Designing a minibinder for a Tox-URI2 domain-containing protein

An aspartate sits beside a leucine in a loop of the target, a Tox-URI2 domain-containing protein, at a site otherwise rich in lysines and arginines. The binder is a helical protein of 89 residues. Every structure and binding effect here, however plausible, is computed rather than measured.

Target sequence: MLRQRSKIRVSLDDKPAEGYSLRDSETGEVQKYGETTRGERRFGTQKRYSKKYMKENKVDYQKEATGTKKEMHEWQHQKIREYKKVNGRRPPKNKNDY

Starting binder: DADLAELRRDFRGLKAVFEEIMANGGTAAEIAKAKRELMYFVHMVDEYEEDANIYIKDNPSAKKYFKGKLKEVKAKKKEAKAMMKALSQ

This is the structural model for those sequences.
């Protein structure tokens, strides 16, 4: 058996993450698709957005997927692309396609 | 500040991987992974900055607490982007 090449390994790909949406509190319309490693697994509750922020911006946080950082980044990208196909633009609070 | 500690650890690991690739070469897959994970790091810094700025808006006295931290993470983000560029050449 050949000796495995020695390398310093960092695995951000494998960090636990969740995919989420921020949705208009009145209409349910998607305002943002995101992913974060600061979600449920890390702290038991989502830590990205304070209650004050959500109230001021009139959004609710909805967990929609779970997986690794790599998987959730791909999920976010796919959701934004799907939204753009239907609506002709990114969700209002997404600054880019990923 | 546990989030900053995590960013520091991630950055050290990513920089070490980058330096290994630059010194000894890497496979196409290793280079792609390094670039992807550097991009994740940039996004995690953006999240940290956004969260800190929101907190400061609500708690102006916290600006002093975050000033040095924001400078540090912005510098690391700039380095990460430079490493990504170098890996693309």
């Amino acid at each position: 058996m050949l000796r495995q090449r020695s390398k310093i390994r960092v695995s951000l790909d494998d960090k636990p993450a969740e995919g989420y949406s921020l949705r208009d509190s009145e209409t349910g319309e998607v305002q943002k698709y995101g992913e974060t490693t600061r979600g449920e697994r890390r702290f038991g509750t989502q830590k990205r957005y304070s209650k004050k922020y959500m109230k001021e911006n009139k959004v609710d946080y909805q967990k929609e997927a779970t997986g690794t950082k790599k998987e959730m980044h791909e999920w976010q990208h796919q959701k934004i692309r799907e939204y753009k196909k239907v609506n002709g633009r990114r969700p209002p609070k997404n600054k880019n396609d990923y | 500040d546990a989030d900053l500690a995590e960013l520091r650890r991630d950055f050290r690991g990513l920089k070490a991987v980058f330096e290994e690739i630059m010194a000894n070469g890497g496979t196409a897959a290793e280079i792609a992974k390094a670039k992807r994970e550097l991009m994740y790091f940039v996004h995690m810094v953006d999240e940290y900055e956004e969260d800190a700025n929101i907190y400061i808006k609500d708690n102006p006295s916290a600006k002093k607490y975050f000033k040095g931290k924001l400078k540090e993470v912005k510098a690391k983000k700039k380095e990460a982007k430079a490493m990504m560029k170098a890996l693309s050449q």

Each trial makes replacements in the reference, the best binder so far, beginning with the starting design. Replacements always refer to the binder.

1. Q: Would D10Y, G13M and E30W strengthen the binder's grip on the target? A: No, the predicted grip is far weaker. In the reference, binder D10 lies against target L12 and pairs with K15, binder E30 pairs with target R5, and binder G13 grazes target I8 and V10. The variant cannot be placed reliably, but trading two salt bridges for bulk plausibly suits this basic surface poorly.

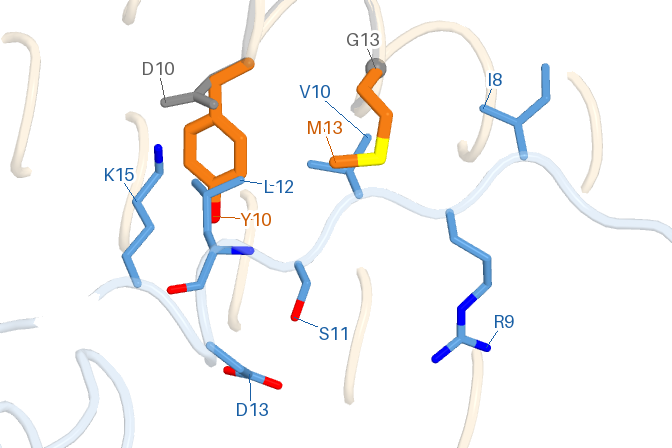
D10Y and G13M are overlaid on the reference pose near target I8, V10, L12 and K15, with old side chains gray, new ones orange and target residues blue. These views use one predicted model apiece and draw its polar contacts as dashes; some don't hold up in repeat predictions, and the text doesn't count them.

2. Q: Which way does affinity move with L14R and E37D? A: Steeply downward in the prediction, with no dependable pose. Binder L14 rests on target V10 and L12, while binder E37 hydrogen-bonds to the backbone of target L12 and D13. Arginine brings charge to a greasy patch, and aspartate shortens the reach to that backbone; either could be responsible.

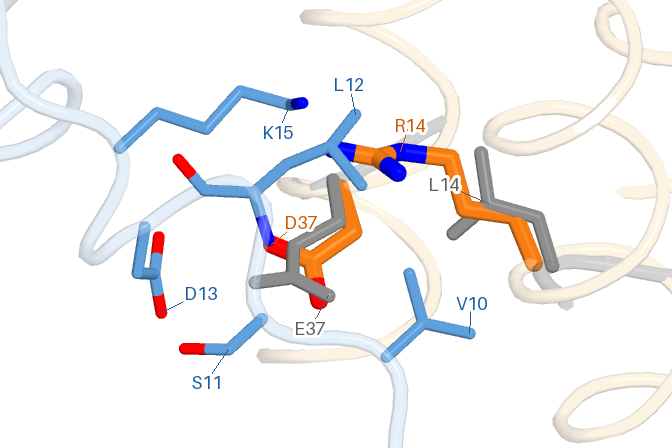
E37D and L14R are overlaid on the reference pose beside target V10 to D13.

3. Q: If built, would a variant with A2F and I21W beat the reference? A: Probably not; it is predicted to fall short. Neither original residue holds a steady contact, and the new rings only brush target R38 and R5. Binder E50, I54 and D58 gain contacts, but binder D3 loses its salt bridge to target R38, and binder L14 and E37 lose packing on target L12 and S11. Those losses may outweigh the gains.

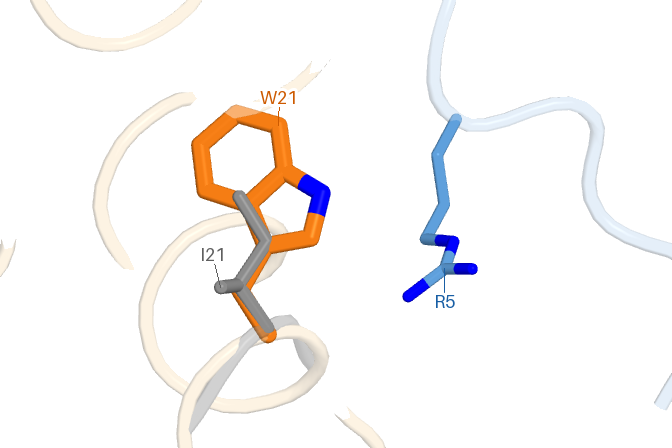
I21W appears near target R5, with the old binder laid onto the new pose.

4. Q: Would D3F and I21L tighten the grip? A: No, predicted binding stays roughly where it is, and the reference is kept. Binder F3 packs against target R38 in place of a salt bridge, a reasonable exchange since rings can lie along arginine. Binder position 21 still has no steady partner. Elsewhere, binder H43 gains a hydrogen bond to target H73, while binder E30 lets go of target R5.

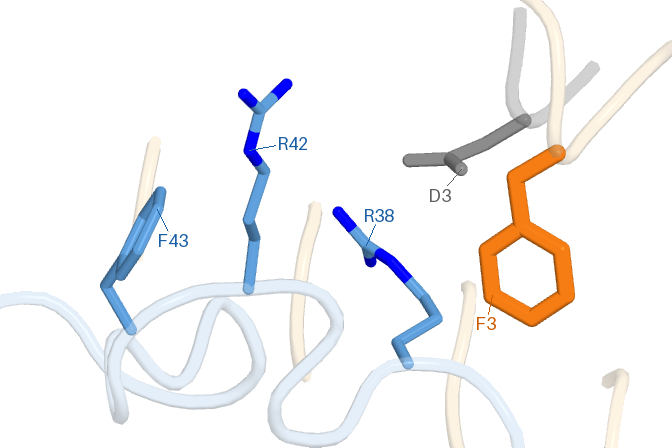
D3F is shown with target R38, R42 and F43.

5. Q: Where does affinity go with G26K and D58E? A: Downward, by the computation, and the pose is uncertain. Binder D58 pairs with target K52 near the like-charged E56, and glutamate keeps that charge on a longer arm. Binder G26 sits in a loop without steady contacts. Lysine there might strain the turn or add unwelcome positive charge, but the contacts do not settle it.

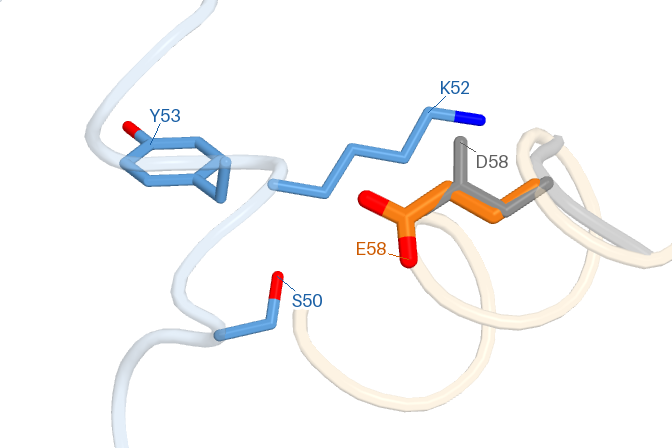
D58E is overlaid on the reference pose near target S50, K52 and Y53.

6. Q: Would a binder made with D10P, M39E and D58E outdo the reference? A: Probably not; it is expected to fall far short and has no trustworthy pose. Proline removes the salt bridge from binder D10 to target K15 and tends to break helices. Binder M39, which leans on target H73, turns acidic, and the acid facing target K52 lengthens. Proline is a natural suspect, though it is not tested alone.

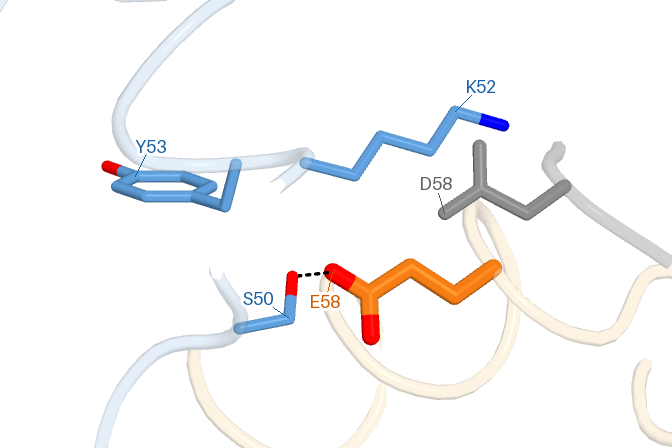
D58E is drawn beside target S50, K52 and Y53.

7. Q: Would K33F, E47W and D51Q give a firmer hold? A: No, the modelled hold is much weaker, with no clear placement. All three original residues form salt bridges: binder K33 with target D13, binder E47 with target R48, and binder D51 with target R38 and R48. Neutral side chains cannot supply that charge pairing, which likely explains the drop.

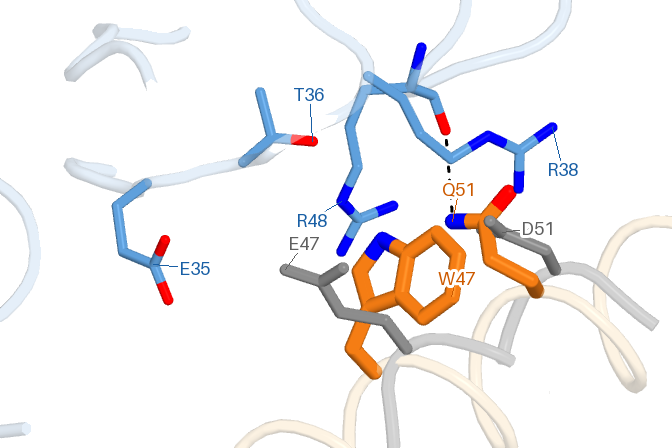
E47W and D51Q appear with target E35, T36, R38 and R48.

8. Q: In which direction do D10Y, V17I and E30A push affinity? A: Sharply downward in the model, which finds no convincing pose. Binder V17 only skims target I8, and isoleucine adds little to its size. As in trial 1, the acids facing target K15 and R5 both disappear. With binder position 30 now small, bulk there cannot be the common cause; the lost charges or the tyrosine could be.

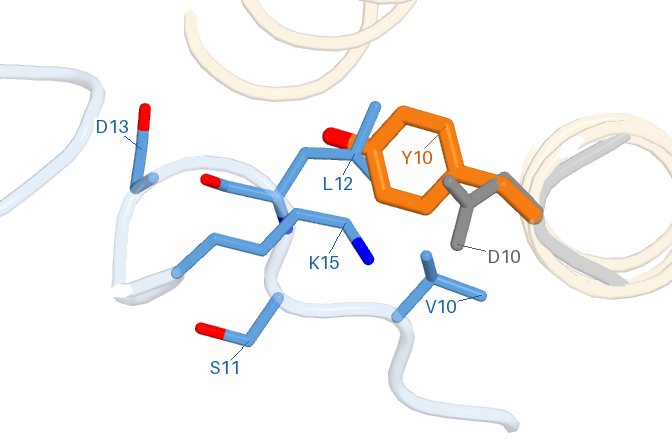
D10Y is overlaid on the reference pose beside target L12 and K15.

9. Q: Assuming it were made, would the R36D, E47Q and I54M variant bind better? A: Probably not; the prediction puts it behind, with an unresolved pose. Binder R36 pairs with target D13, so aspartate would set acid against acid, although it removes a like charge near target K70. E47Q neutralizes a partner of target R48, and I54M reshapes the side chain touching target Y53. The broken charge pairs seem the likelier cost.

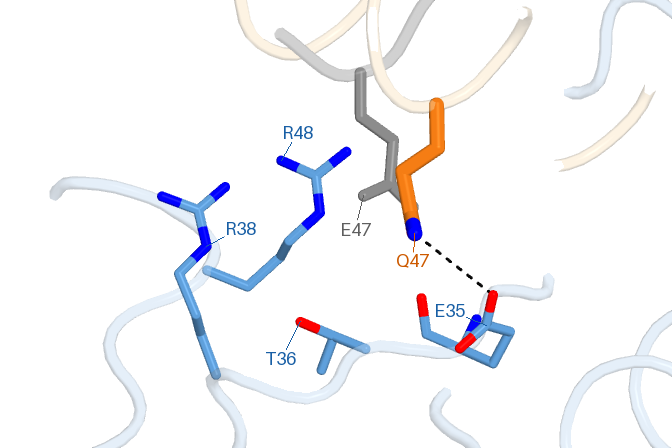
E47Q is shown among target E35, T36, R38 and R48.

10. Q: Would D3E and E37Y strengthen binding? A: No, predicted binding weakens greatly, and the binder's position is in doubt. D3E preserves the charge facing target R38. E37Y puts a large ring where binder E37 fits against target S11, L12 and D13 and bonds to the loop's backbone. Crowding of that loop is a reasonable guess.

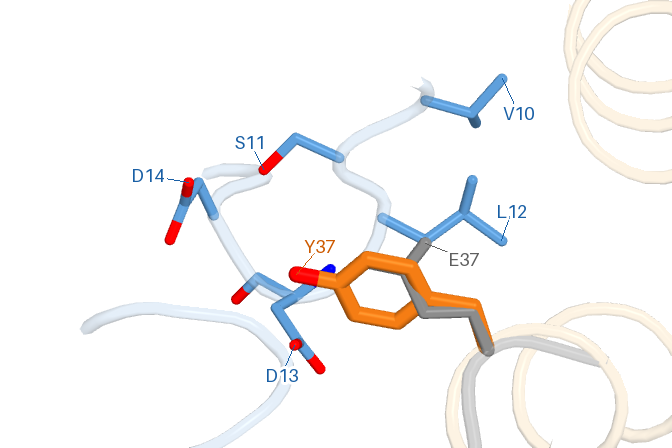
E37Y is overlaid on the reference pose next to target S11, L12 and D13.

11. Q: Which way does affinity move with V42D and D58E? A: Strongly upward in the prediction, and this variant becomes the reference. Binder E58 still packs on target K52, gives up the salt bridge, gains a hydrogen bond to target S50 and no longer crowds E56. Binder H43 now bonds to target E35, and binder D51 packs on target R48. Binder position 42 has no steady contact before or after, so any help is indirect, perhaps through overall charge. D58E also appears in two losing variants, so its companions evidently matter.

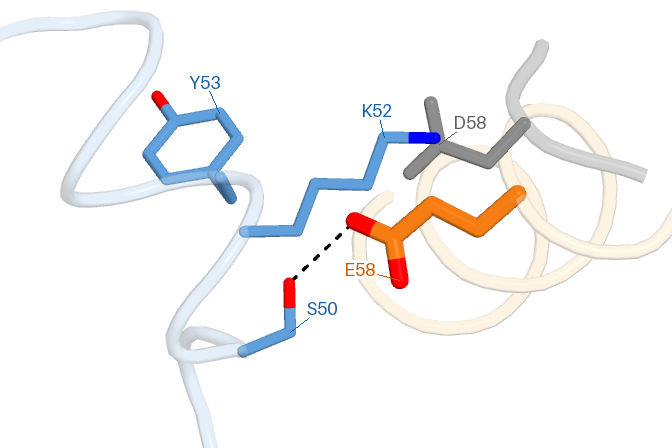
D58E is shown with target S50, K52 and Y53.

12. Q: If built, would a variant with L14K, Y48R and E58Q beat the new reference? A: Probably not; it is predicted to trail badly and lacks a reliable pose. Binder L14 packs on target L12, binder Y48 grazes target R38, and binder E58 meets target S50 and K52. Each replacement makes the binder more positive, which probably sits badly with so basic a site.

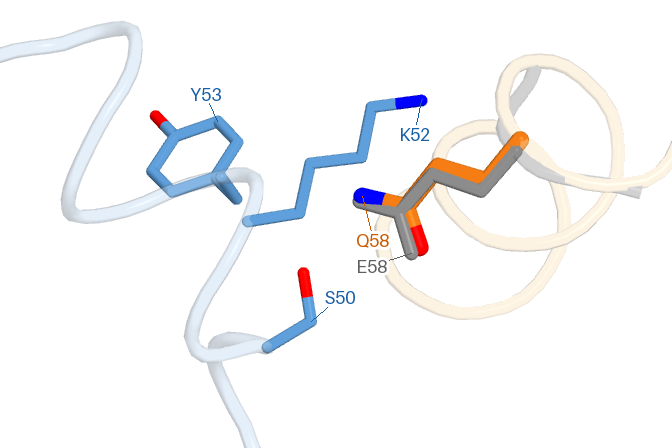
E58Q is overlaid on the reference pose near target S50, K52 and Y53.

13. Q: Would E20H, K33E and Y48E improve the grip? A: No, the computed grip is far weaker, and no pose is convincing. In this reference, binder E20 pairs with target R5 and binder K33 with target D13. Histidine drops the first charge and glutamate reverses the second. An acid at binder position 48 might suit nearby target R38, but negative charge apparently does not help wherever it is put.

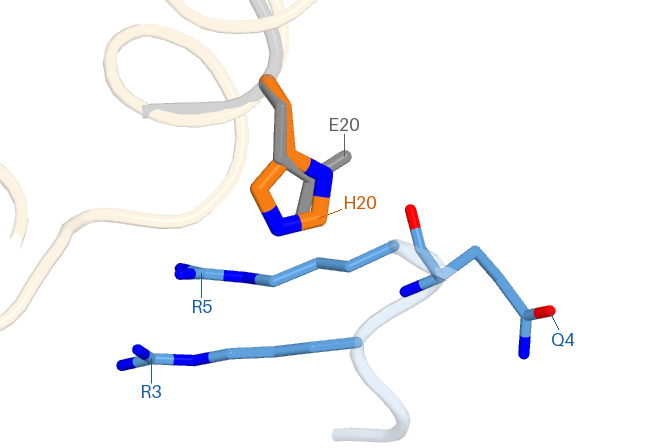
E20H is overlaid on the reference pose beside target R3, Q4 and R5.

14. Q: Where does affinity go with R36H and E47Q? A: A long way down in the model, with the placement unsettled. Binder R36 pairs with target D13, while binder E47 bonds to target T36 and pairs with R48. Histidine is shorter and mostly neutral, and glutamine keeps the shape but not the charge. As in trial 9, at least one of these two positions seems to need its charged residue.

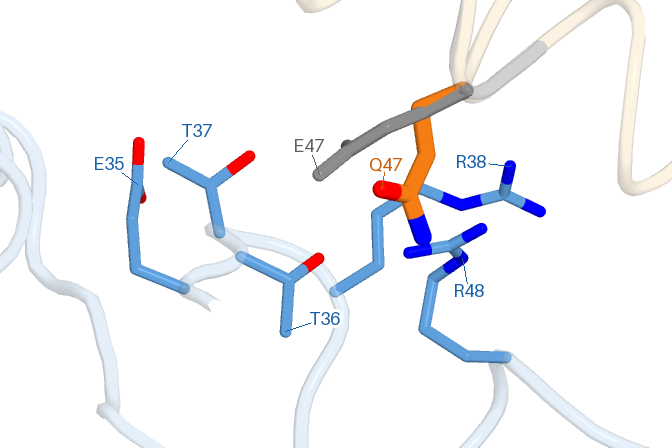
E47Q is overlaid on the reference pose near target T36, R38 and R48.

15. Q: Would a binder made with A16W, Y40I and D51Q outdo the reference? A: Probably not; it is expected to fall far short, and its pose shifts. Binder I40 keeps tyrosine's packing on target L12, D13, K69 and H73, but loses K70 and the hydrogen bond to D13. Binder Q51 bonds to the backbone of target R48 in place of salt bridges to R38 and R48. Binder W16 finds no steady partner, whereas alanine brushes target I8. Added packing by binder R36 and M44 apparently cannot compensate.

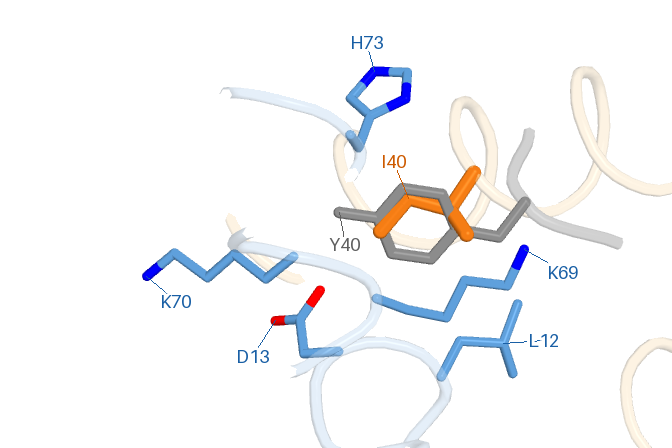
Y40I is shown among target L12, D13, K69, K70 and H73.

16. Q: Would R36I, E47P and E50K give a firmer hold? A: No, the predicted hold is much weaker, with no credible pose. Isoleucine removes the binder's position 36 salt bridge to target D13. Binder E47 and E50 both pair with target R48, and they give way to a proline in mid-helix and a repelling lysine. Any of these could do the damage.

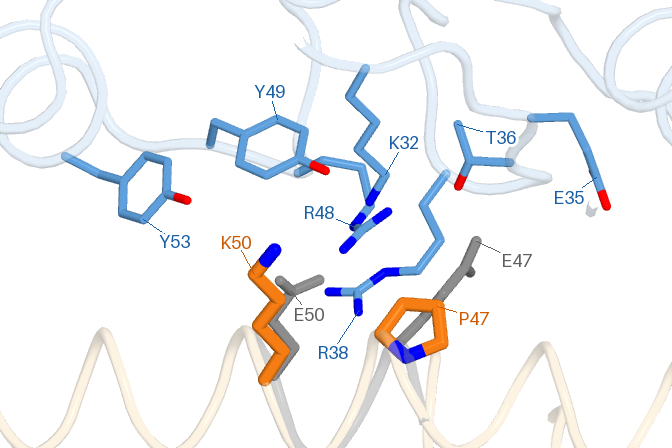
E47P and E50K are overlaid on the reference pose near target K32, T36, R48 and Y49.

17. Q: In which direction do R12K, M44D and Y65D push affinity? A: Upward, by the computation, and all three are carried forward. Binder position 44 trades packing on target K15 for a salt bridge to K69, despite nearing the acidic target E35. Binder E47 also pairs with target R38, E50 bonds to target Y49 and R36 packs on target K70, while M39 leaves target H73. Binder positions 12 and 65 make no steady contact, so D44 is the most direct explanation, though unproven.

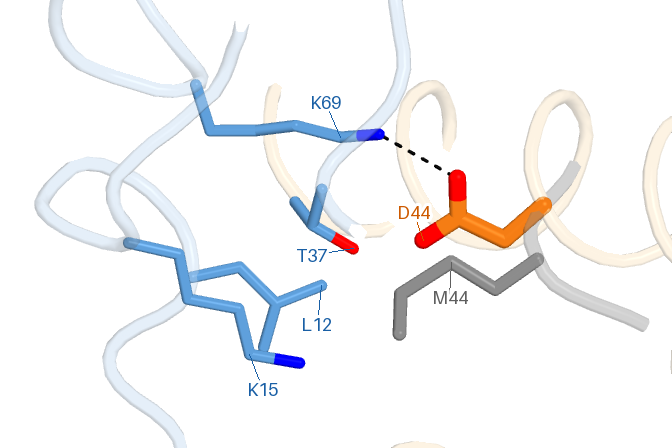
M44D appears with target L12, K15, T37 and K69.

18. Q: Assuming it were made, would the E37N, N53E and K67E variant bind better than the reference? A: Most likely, yes; it is predicted to lead and becomes the reference. Binder E37 bonds to the loop's backbone but holds its charge close to target D13. Asparagine keeps the backbone bond to target L12, packs on S11 and hydrogen-bonds to D13 itself, plausibly turning repulsion into attraction. Binder K33 loses its salt bridge to target D13. The two new glutamates have no steady contacts but may help through overall charge.

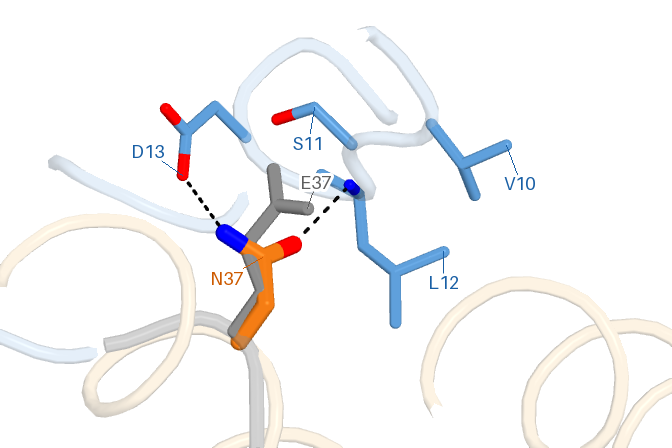
E37N is shown beside target V10, S11, L12 and D13.

19. Q: Would Y40L, H43E and D44E strengthen the grip? A: No, the modelled grip weakens greatly. Binder L40, like isoleucine earlier, loses target K70 and the hydrogen bond to D13. Binder E43 bonds to target H73, but exchanges histidine's bonds to target E35 for a like-charge approach. Binder E44 keeps the salt bridge to target K69 and also lies near E35. Elsewhere, binder N37 moves its bond to the backbone of target D13, and binder E50 leaves target Y49. The lost hydroxyl and the acids around target E35 are plausible causes.

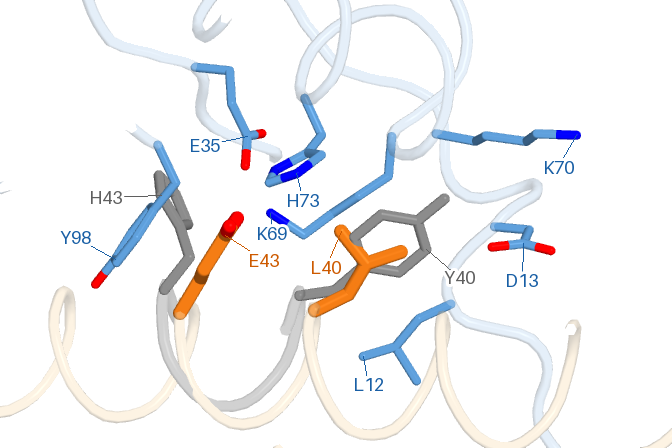
Y40L and H43E appear with target D13, E35, K70, H73 and Y98.

The best design overall comes from trial 18. It carries R12K, E37N, V42D, M44D, N53E, D58E, Y65D and K67E, has a confidently modelled interface, and is predicted to bind far better than the start.

Final binder: DADLAELRRDFKGLKAVFEEIMANGGTAAEIAKAKRNLMYFDHDVDEYEEDAEIYIKENPSAKKDFEGKLKEVKAKKKEAKAMMKALSQ

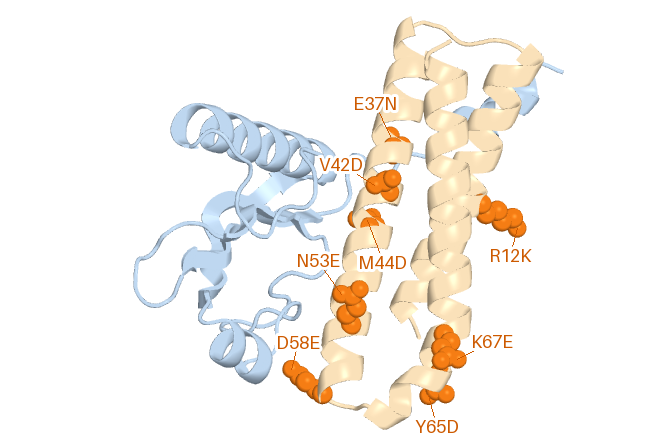
The whole final complex shows the target in pale blue, the binder in pale orange and the side chains that differ from the start as orange spheres.

The predictions favor an interface carried mainly by the binder's second helix, though every trial combines replacements, so single-position preferences remain inferences. Around target D13, they favor arginine at binder position 36, a neutral hydrogen-bonding asparagine at 37, and tyrosine at 40, whose ring also spans target L12, K69, K70 and H73. Histidine at binder position 43 suits target E35 and Y98.

Elsewhere, the predictions favor acids facing the target's bases: binder D10 for target K15, binder D44 for target K69, and binder E47, E50 and D51 around target R48, with D51 also reaching R38. At the end of the helix, binder I54 packs on target Y49 and Y53, and binder E58 reaches target S50 and K52. Binder position 3 appears to tolerate either an acid or a ring against target R38.

The predictions weigh against removing the central acids, adding positive charge toward this basic surface, and placing proline in the helices. They also discourage acids aimed at target D13, an acid in place of binder H43, a bulky ring at binder position 37, and an aliphatic substitute for binder Y40.